# Side-chain recognition between a nanobody and a DUF3859 protein

The target was a DUF3859 domain-containing protein from Bacillales.

Target sequence: MDTDAQVVVQFEFRRITGVHPVTVVWHAPNKKIAQVSEHLLFADEENESVRMWFWLDLNQEDRQKMLGNWKIQLLIDGDYILEDTFAVHHMELYSSDGQALEI

Starting nanobody, numbered sequentially along the chain: QVQLVESGGGLVRTGGSLRLSCAASGSDFYPNIVKWYRQAPGLQREWIATIYVREYSSYASSVEGRFTGSRENEETVYLYLNNLEPEDTAVYYCEVIDLIETKKYWGQGTQVTVSS

A model of the two together, with the target as the first chain:
């Protein structure tokens, strides 16, 4: 079993109705875009809020490139709404048989 | 610096078609969001389409069903204008939303003229 380390972010959208493409841009510590996530938000007028989850698998590239400060940006309909940061610190990797690996 | 060039405008008769292009050059490229606008003389600039990074596109109701955006490579986005009418006469602009630098870039525009 490979490591299943993920970063999951949740956004709650209020006072929005209709169909809206939502874009989340994941900036790696090296300032390059690691991933662009796009999903459609569906909200009718009966909804007070809508929640959406976005995730990034930390197995995509060299783990050393994954350590450090990340930036995420949220866009709705192609317009910048907000950004946030998070940090990925040292992680212990385990082999599929549970043995600890050090990077 | 990123440079944007719109092209493909011209003179067509009512019912005709054109293909506009928006090309960016001079930067390391990751697919960007592209918005299309148009401006007729004496009017405010009007949003008409957004071509997202992966699979979605959005259109203003005035052009939905007639205009179609397409991303054919990493540097060029097209807007296909079909069943054109005289009220589609305008200068068409693309705006690129650079996801790395969080900046917007505008082109110089391409004229579309639709005759009766």
């Amino acid at each position: 079993m490979d490591t299943d380390a993920q970063v999951v972010v949740q956004f709650e959208f209020r006072r929005i109705t209709g169909v809206h493409p939502v874009t989340v841009v994941w900036h790696a510590p090296n300032k390059k875009i690691a991933q662009v996530s796009e999903h459609l938000l569906f909200a009718d007028e009966e909804n007070e809020s809508v929640r959406m989850w976005f995730w990034l698998d930390l197995n995509q590239e060299d783990r050393q490139k994954m350590l450090g400060n990340w930036k995420i940006q949220l866009l709705i309909d192609g317009d910048y709404i907000l950004e946030d940061t998070f940090a990925v610190h040292h992680m212990e990797l385990y082999s599929s048989d549970g043995q600890a690996l050090e990077i | 610096q990123v440079q944007l060039v719109e092209s493909g405008g011209g003179l067509v008769r009512t019912g005709g078609s054109l293909r506009l292009s928006c090309a960016a050059s001079g930067s390391d490229f990751y697919p960007n969001i592209v918005k299309w606008y148009r401006q007729a003389p004496g009017l405010q600039r009007e949003w008409i389409a957004t071509i997202y990074v992966r699979e979605y596109s959005s259109y203003a109701s005035s052009v939905e069903g007639r205009f179609t955006g397409s991303r054919e490579n990493e540097e060029t986005v097209y807007l296909y204008l079909n069943n054109l009418e005289p009220e589609d006469t305008a200068v068409y602009y693309c705006e690129v939303i650079d996801l790395i630098e969080t900046k917007k870039y505008w082109g110089q525009g391409t004229q579309v003229t639709v005759s009766s």

All structures here were computed, and every binding outcome was judged from those models rather than measured.

## Round 1

Replacing I with Q at position 100, in the binder's CDR3, increased predicted affinity. Isoleucine had offered only nonpolar contact with target I33. Glutamine kept that contact and added hydrogen bonds to the backbone of target K31 and I33, suggesting that its amide suited the exposed peptide groups of this loop. The variant became the incumbent.

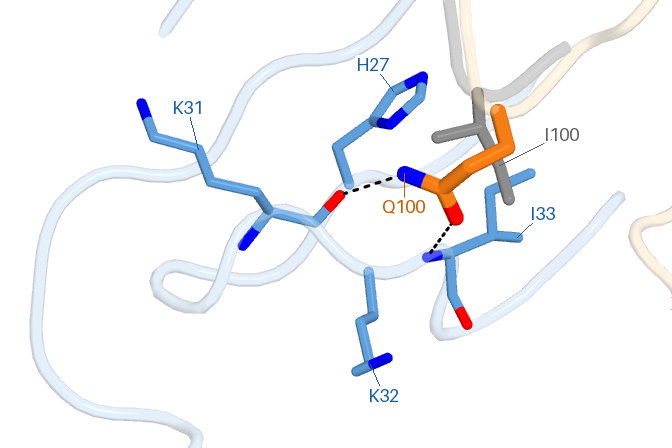
Binder I100 replaced by Q near target K31, K32 and I33, with the old side chain gray, the new one orange and target residues blue. Dashes in these pictures mark polar contacts in a single prediction; the text follows the consensus of the predictions, so the two can differ.

## Round 2

Two CDR2 replacements, Y to R at position 52 and Y to K at position 56, sharply decreased predicted affinity. Y52 had rested against target P21 and D77, while Y56 lay across P21, E38, H39 and L40. Flexible cations may have been poor substitutes for these broad rings despite the nearby acids, but the variant gave no reliable model in which to check.

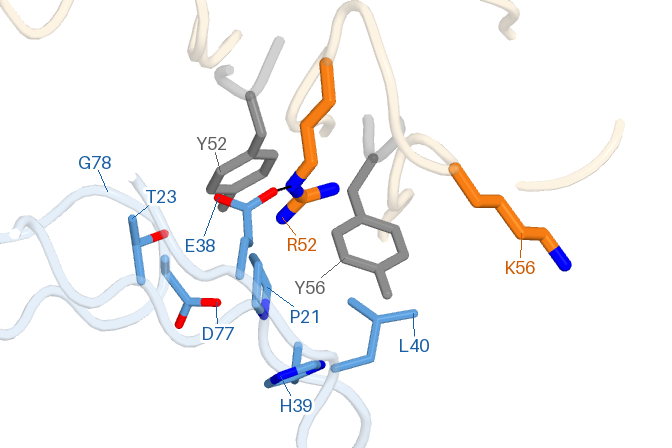
The Y52 to R and Y56 to K replacements, with target P21, E38, L40 and D77.

## Round 3

With Y to V at position 52 and Y to R at position 56, predicted affinity again fell steeply. The same two aromatic contacts around target P21 were given up, and no dependable binding arrangement emerged. Neither replacement could be blamed individually.

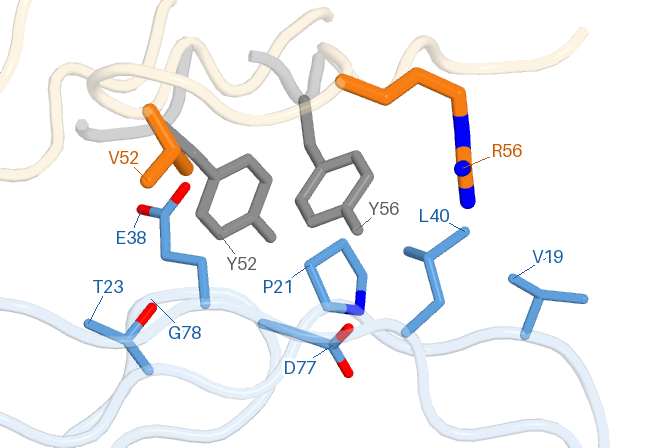
The Y52 to V and Y56 to R variant laid onto the earlier design's pose, near target P21, E38 and D77.

## Round 4

Changing T to S at position 102, in CDR3, left predicted affinity essentially unchanged. Serine preserved the hydrogen bond to target Q73 but lost threonine's contact with target Y80. The hydroxyl therefore seemed to matter more than the methyl group. The incumbent kept T102.

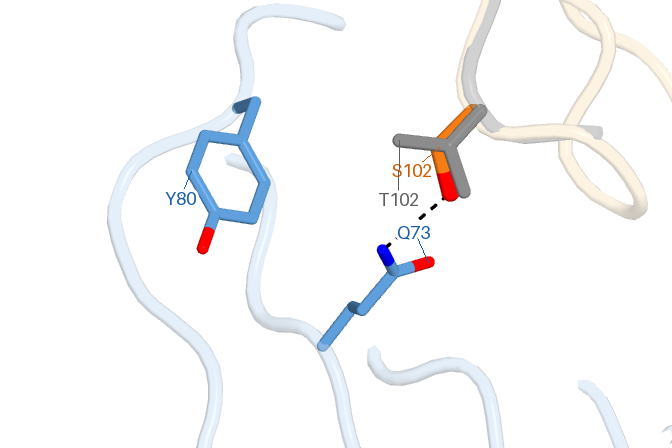
Binder T102 replaced by S beside target Q73 and Y80.

## Round 5

Predicted affinity held steady after Y to A at position 52. Alanine only grazed target P21 and E38, and binder R54 lost its packing against E38. However, binder I33 reached target T23, and binder T50 met target D77 and hydrogen-bonded to its backbone. These neighbors may have compensated for the missing ring. The incumbent was retained.

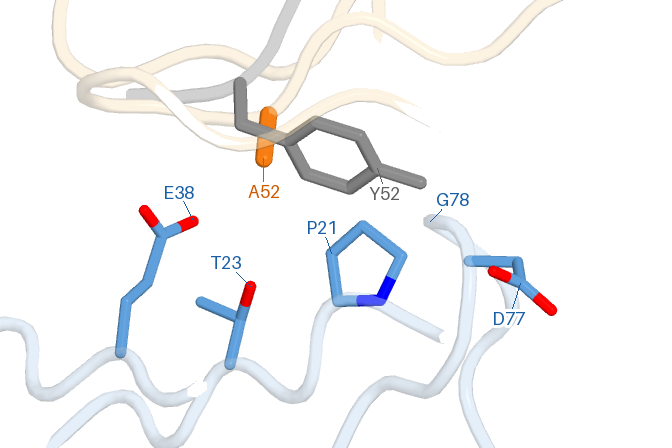
Binder Y52 replaced by A near target P21, T23, E38 and D77.

## Round 6

Combining I to Q at position 33, in CDR1, with Y to N at position 52 caused a large decrease in predicted affinity. Binder I33 had sat against target G78, next to the D77 contacted by Y52. Two polar amides may have covered this turn poorly, although the modelled complex was too uncertain to show it.

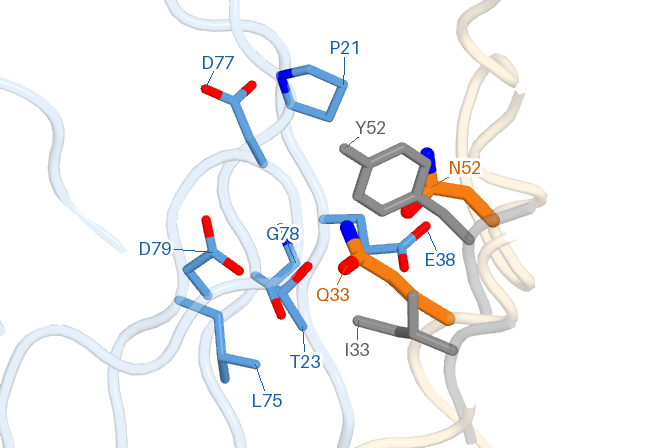
The I33 to Q and Y52 to N variant laid onto the earlier design's pose, near target P21, D77 and G78.

## Round 7

On its own, Y to R at position 52 greatly decreased predicted affinity. No trustworthy arrangement replaced the tyrosine's contacts with target P21 and D77. This replacement was thus sufficient for a loss like that of round 2, and nearby acidic residues were no guarantee that a positive charge would fit.

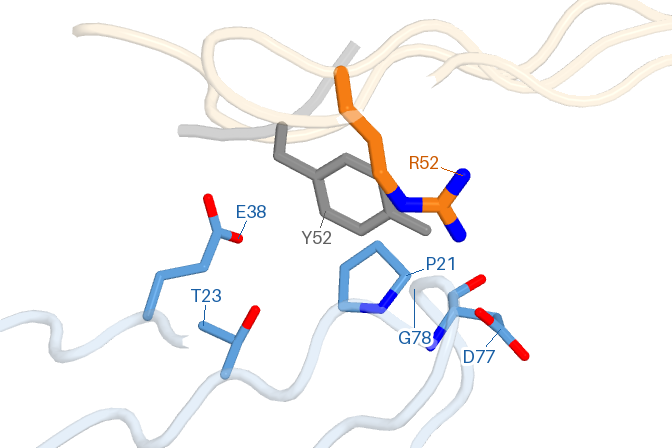
Binder Y52 replaced by R near target P21, E38 and D77.

## Round 8

A steep drop in predicted affinity followed Y to F at position 52 together with L to G at position 99. Phenylalanine kept the ring without its hydroxyl, while glycine removed the CDR3 side chain that had covered target V25 and L75. Losing that hydrophobic contact was a plausible cause, but the paired changes and an unreliable model left the question open.

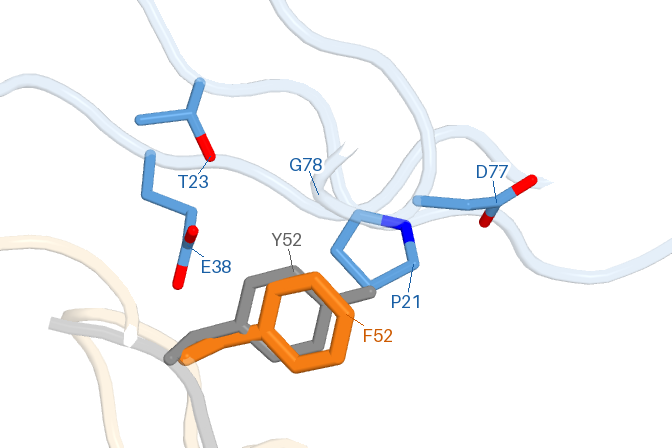
Binder Y52 replaced by F near target P21, T23 and D77.

## Round 9

Replacing Y with I at position 52 decreased predicted affinity severely, and the binder could not be placed with confidence. Hydrophobicity alone evidently did not reproduce the fit against target P21 and D77. Since alanine had been tolerated, isoleucine's branched shape may have been more troublesome than the absence of the ring.

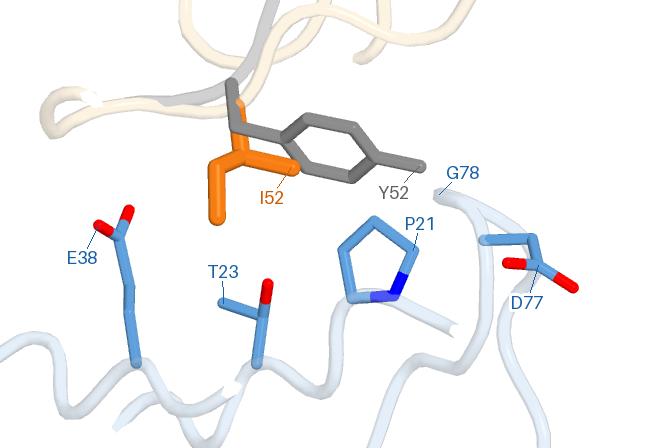
Binder Y52 replaced by I near target P21, E38 and D77.

## Round 10

Predicted affinity increased with P to Y at position 31, in CDR1, and I to L at position 97, in CDR3. Tyrosine met target I33 and V36, as proline had, perhaps covering them more fully. Leucine brushed target L75 and G78 and lost isoleucine's faint contact with Y80. Binder R54 exchanged packing against target E38 for a hydrogen bond to the V36 backbone. Neither replacement could take sole credit, and both entered the incumbent.

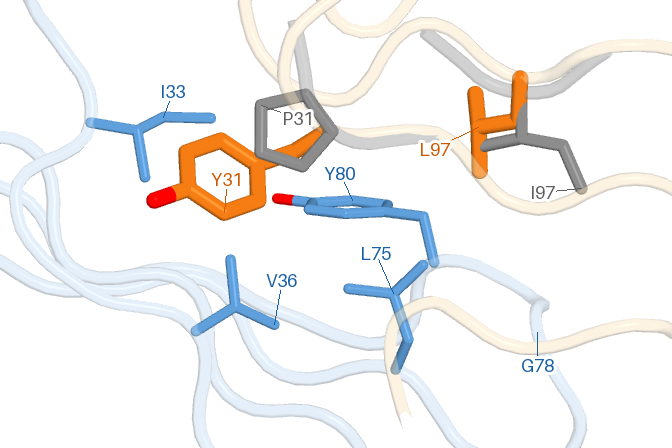
The P31 to Y and I97 to L replacements, with target I33, V36, L75 and Y80.

## Round 11

The replacement of Y with G at position 52 decreased predicted affinity. Glycine gave up target P21 and D77 and scarcely reached E38. Binder S58 picked up P21, and L97 and T102 settled against target Y80, but the L99 contact with target L75 and the T102 hydrogen bond to target Q73 disappeared. Unlike the earlier rearrangement around alanine, this one apparently cost more than it recovered.

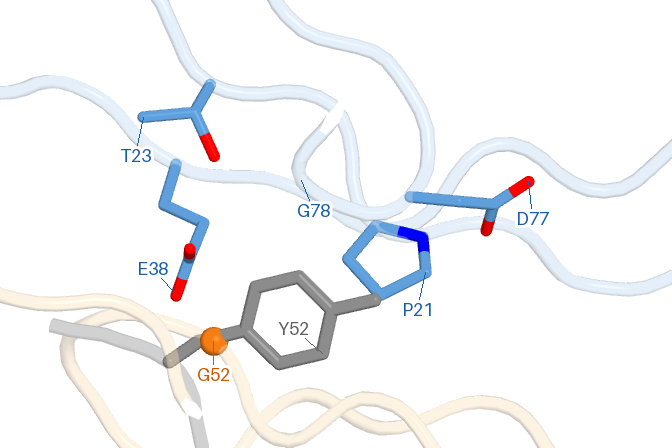
Binder Y52 replaced by G near target P21, E38 and D77.

## Round 12

Predicted affinity decreased when Y was changed to L at position 31. Leucine still touched target I33 but no longer reached V36. Binder L99 also lost target L75, although R54 regained its packing against target E38. The result suggested that spanning both I33 and V36 was valuable, and Y31 stayed.

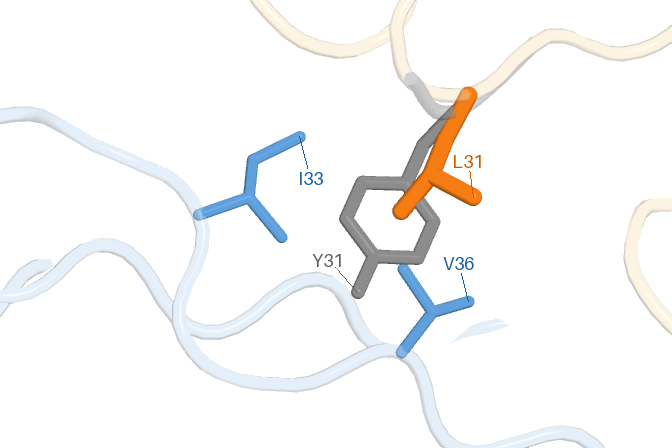
Binder Y31 replaced by L beside target I33 and V36.

## Round 13

Together, I to K at position 33 and L to I at position 99 produced a large decrease in predicted affinity. One put a charge where the binder had made nonpolar contact with target G78, and the other moved the branch point of the side chain facing target V25 and L75. Either could have disturbed the fit, and no credible complex was available to distinguish them.

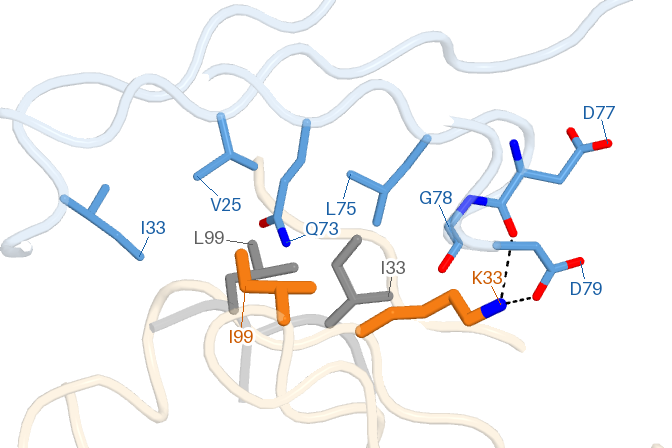
The I33 to K and L99 to I replacements, with target V25, L75 and G78.

## Round 14

Changing Y to Q at position 52 and S to E at position 58, both in CDR2, decreased predicted affinity. Glutamine held target P21 but lost D77. Glutamate made fuller contact with P21 than serine had, yet brought a negative charge close to D77, where repulsion probably counted against it. At target E38, binder R54 gained packing while V53 lost it.

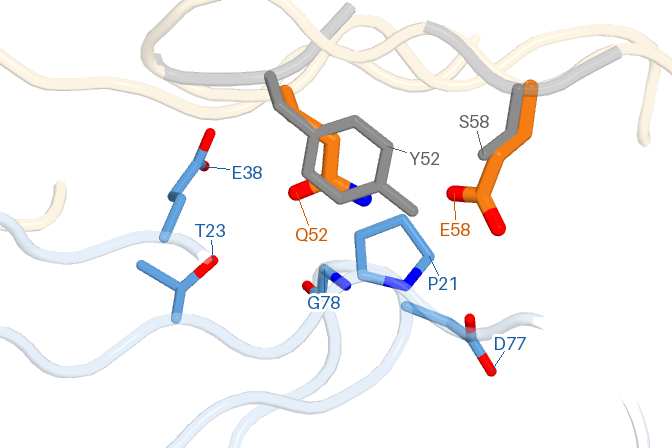
The Y52 to Q and S58 to E replacements, with target P21, E38 and D77.

## Round 15

Predicted affinity decreased sharply with Y to W at position 31 and L to V at position 99. Tryptophan preserved the contacts with target I33 and V36, whereas the shorter valine kept target V25 but missed L75. Packing against target E38 again passed from binder V53 to R54. Valine's limited reach was a likely contributor, though a cost from tryptophan's bulk could not be excluded.

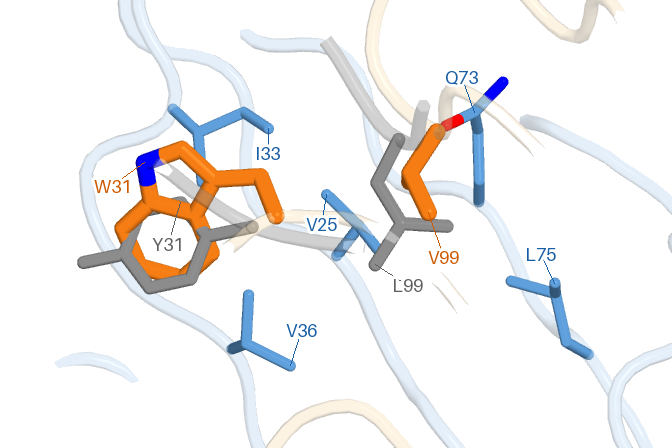
The Y31 to W and L99 to V replacements, with target V25, I33, V36 and L75.

## Round 16

Introducing L to W at position 97 and Q to W at position 100 greatly decreased predicted affinity. W97 leaned on target Y80, and W100 on target H27, K31 and K71, but glutamine's hydrogen bonds to the loop backbone were gone. Binder T102 traded its bond to target Q73 for contact with Y80, while the L99 backbone bonded to Q73 and R54 met target E38. The added aromatic surface apparently could not make up for the disrupted CDR3 interactions.

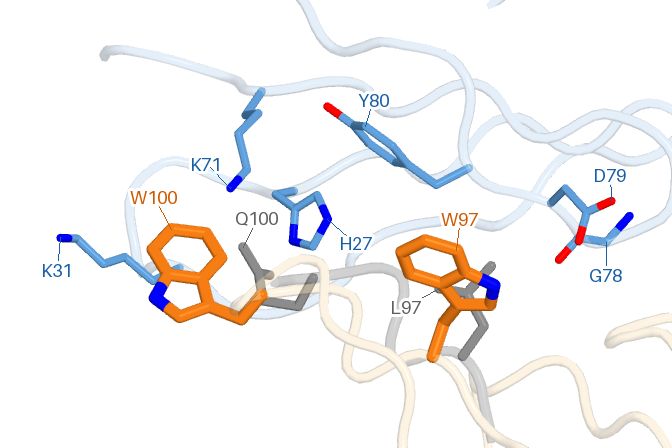
The L97 to W and Q100 to W replacements, with the old binder laid onto the new pose near target H27, K31, K71 and Y80.

## Round 17

Pairing R to G at position 54, in CDR2, with T to S at position 102 increased predicted affinity. Glycine lost arginine's hydrogen bond to the target V36 backbone but kept the main-chain bond to E38. Serine bonded to both target Q73 and Y80 and lay against Y80, which binder L97 now also contacted. Serine alone had made no difference in round 4, but in a different background, so the gain could not be apportioned. Both replacements were carried forward.

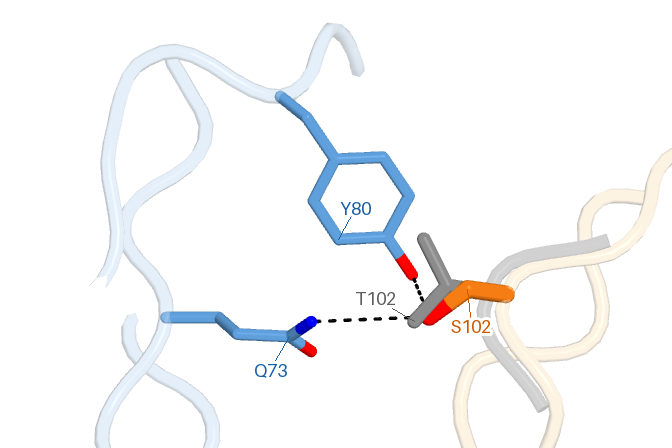
Binder T102 replaced by S, with target Q73 and Y80.

## Round 18

There was no appreciable change in predicted affinity after G to L at position 54 and S to A at position 57. Leucine maintained the main-chain bond to target E38 and added side-chain contact with it, and binder L99 reached target Y80. Position 57 had no persistent target contact in either form. The extra packing brought no evident benefit, and the incumbent stood.

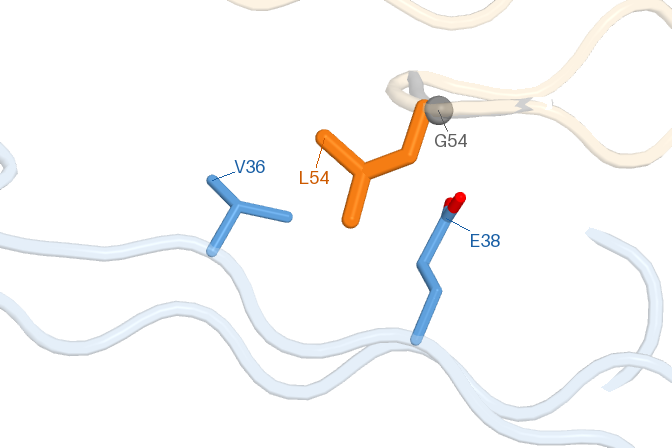
Binder G54 replaced by L near target V36 and E38.

## Round 19

Alone, S to A at position 57 also left predicted affinity about the same. Neither residue engaged the target consistently, which probably made the hydroxyl dispensable. This suggested that leucine at position 54 had been roughly neutral too. The incumbent kept S57.

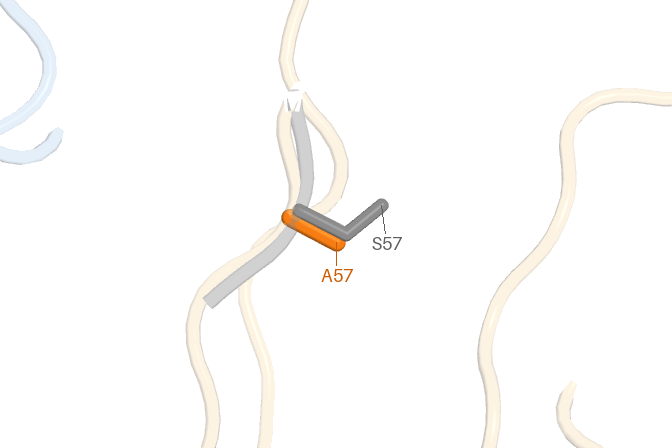
Binder S57 replaced by A, with no target residue close enough to be drawn.

## The resulting design

The best design was the incumbent from round 17, which differed from the start at Y31, G54, L97, Q100 and S102. Its interface was modelled with confidence, and its predicted affinity was far higher than that of the starting nanobody.

Final sequence: QVQLVESGGGLVRTGGSLRLSCAASGSDFYYNIVKWYRQAPGLQREWIATIYVGEYSSYASSVEGRFTGSRENEETVYLYLNNLEPEDTAVYYCEVLDLQESKKYWGQGTQVTVSS

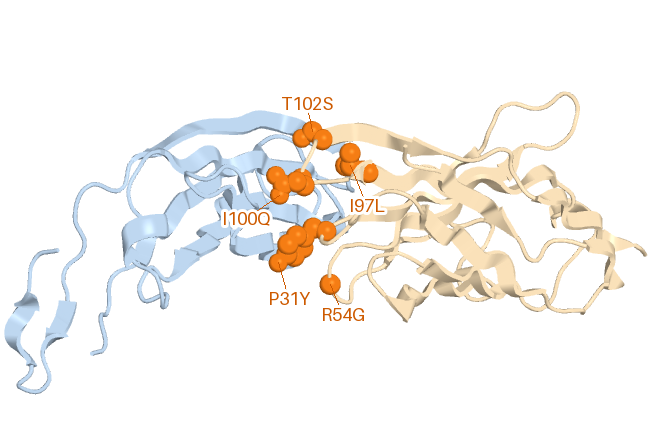
The whole final complex, with the target pale blue, the binder pale orange and the side chains that differ from the start as orange spheres.

## What the target favored

The predictions favored hydrophobic side chains of suitable reach, bordered by hydrogen bonds. Binder Y31 spanned target I33 and V36 where leucine fell short. Binder L99 covered target V25 and L75, binder I33 lay against target G78, and Y56 covered target E38, H39 and L40. Every variant altering one of these last three binder residues fared much worse, although each carried a second replacement.

Among polar groups, the clearest preference was for glutamine at binder position 100, bonding to the backbone of target K31 and I33. A small hydroxyl side chain at 102 suited target Q73 and Y80, with L97 alongside. Binder V53 and G54 bonded to target E38 through their main chains, and position 54 needed no side chain. Binder K35 formed a salt bridge with target D79 and a hydrogen bond to the D77 backbone, but was never varied.

At position 52, facing target P21 and D77, the predictions favored keeping tyrosine, with alanine the only tolerated alternative. They argued against arginine, isoleucine or glycine there and, less directly, against an acid near target D77, a shorter side chain at 99, or paired tryptophans at 97 and 100.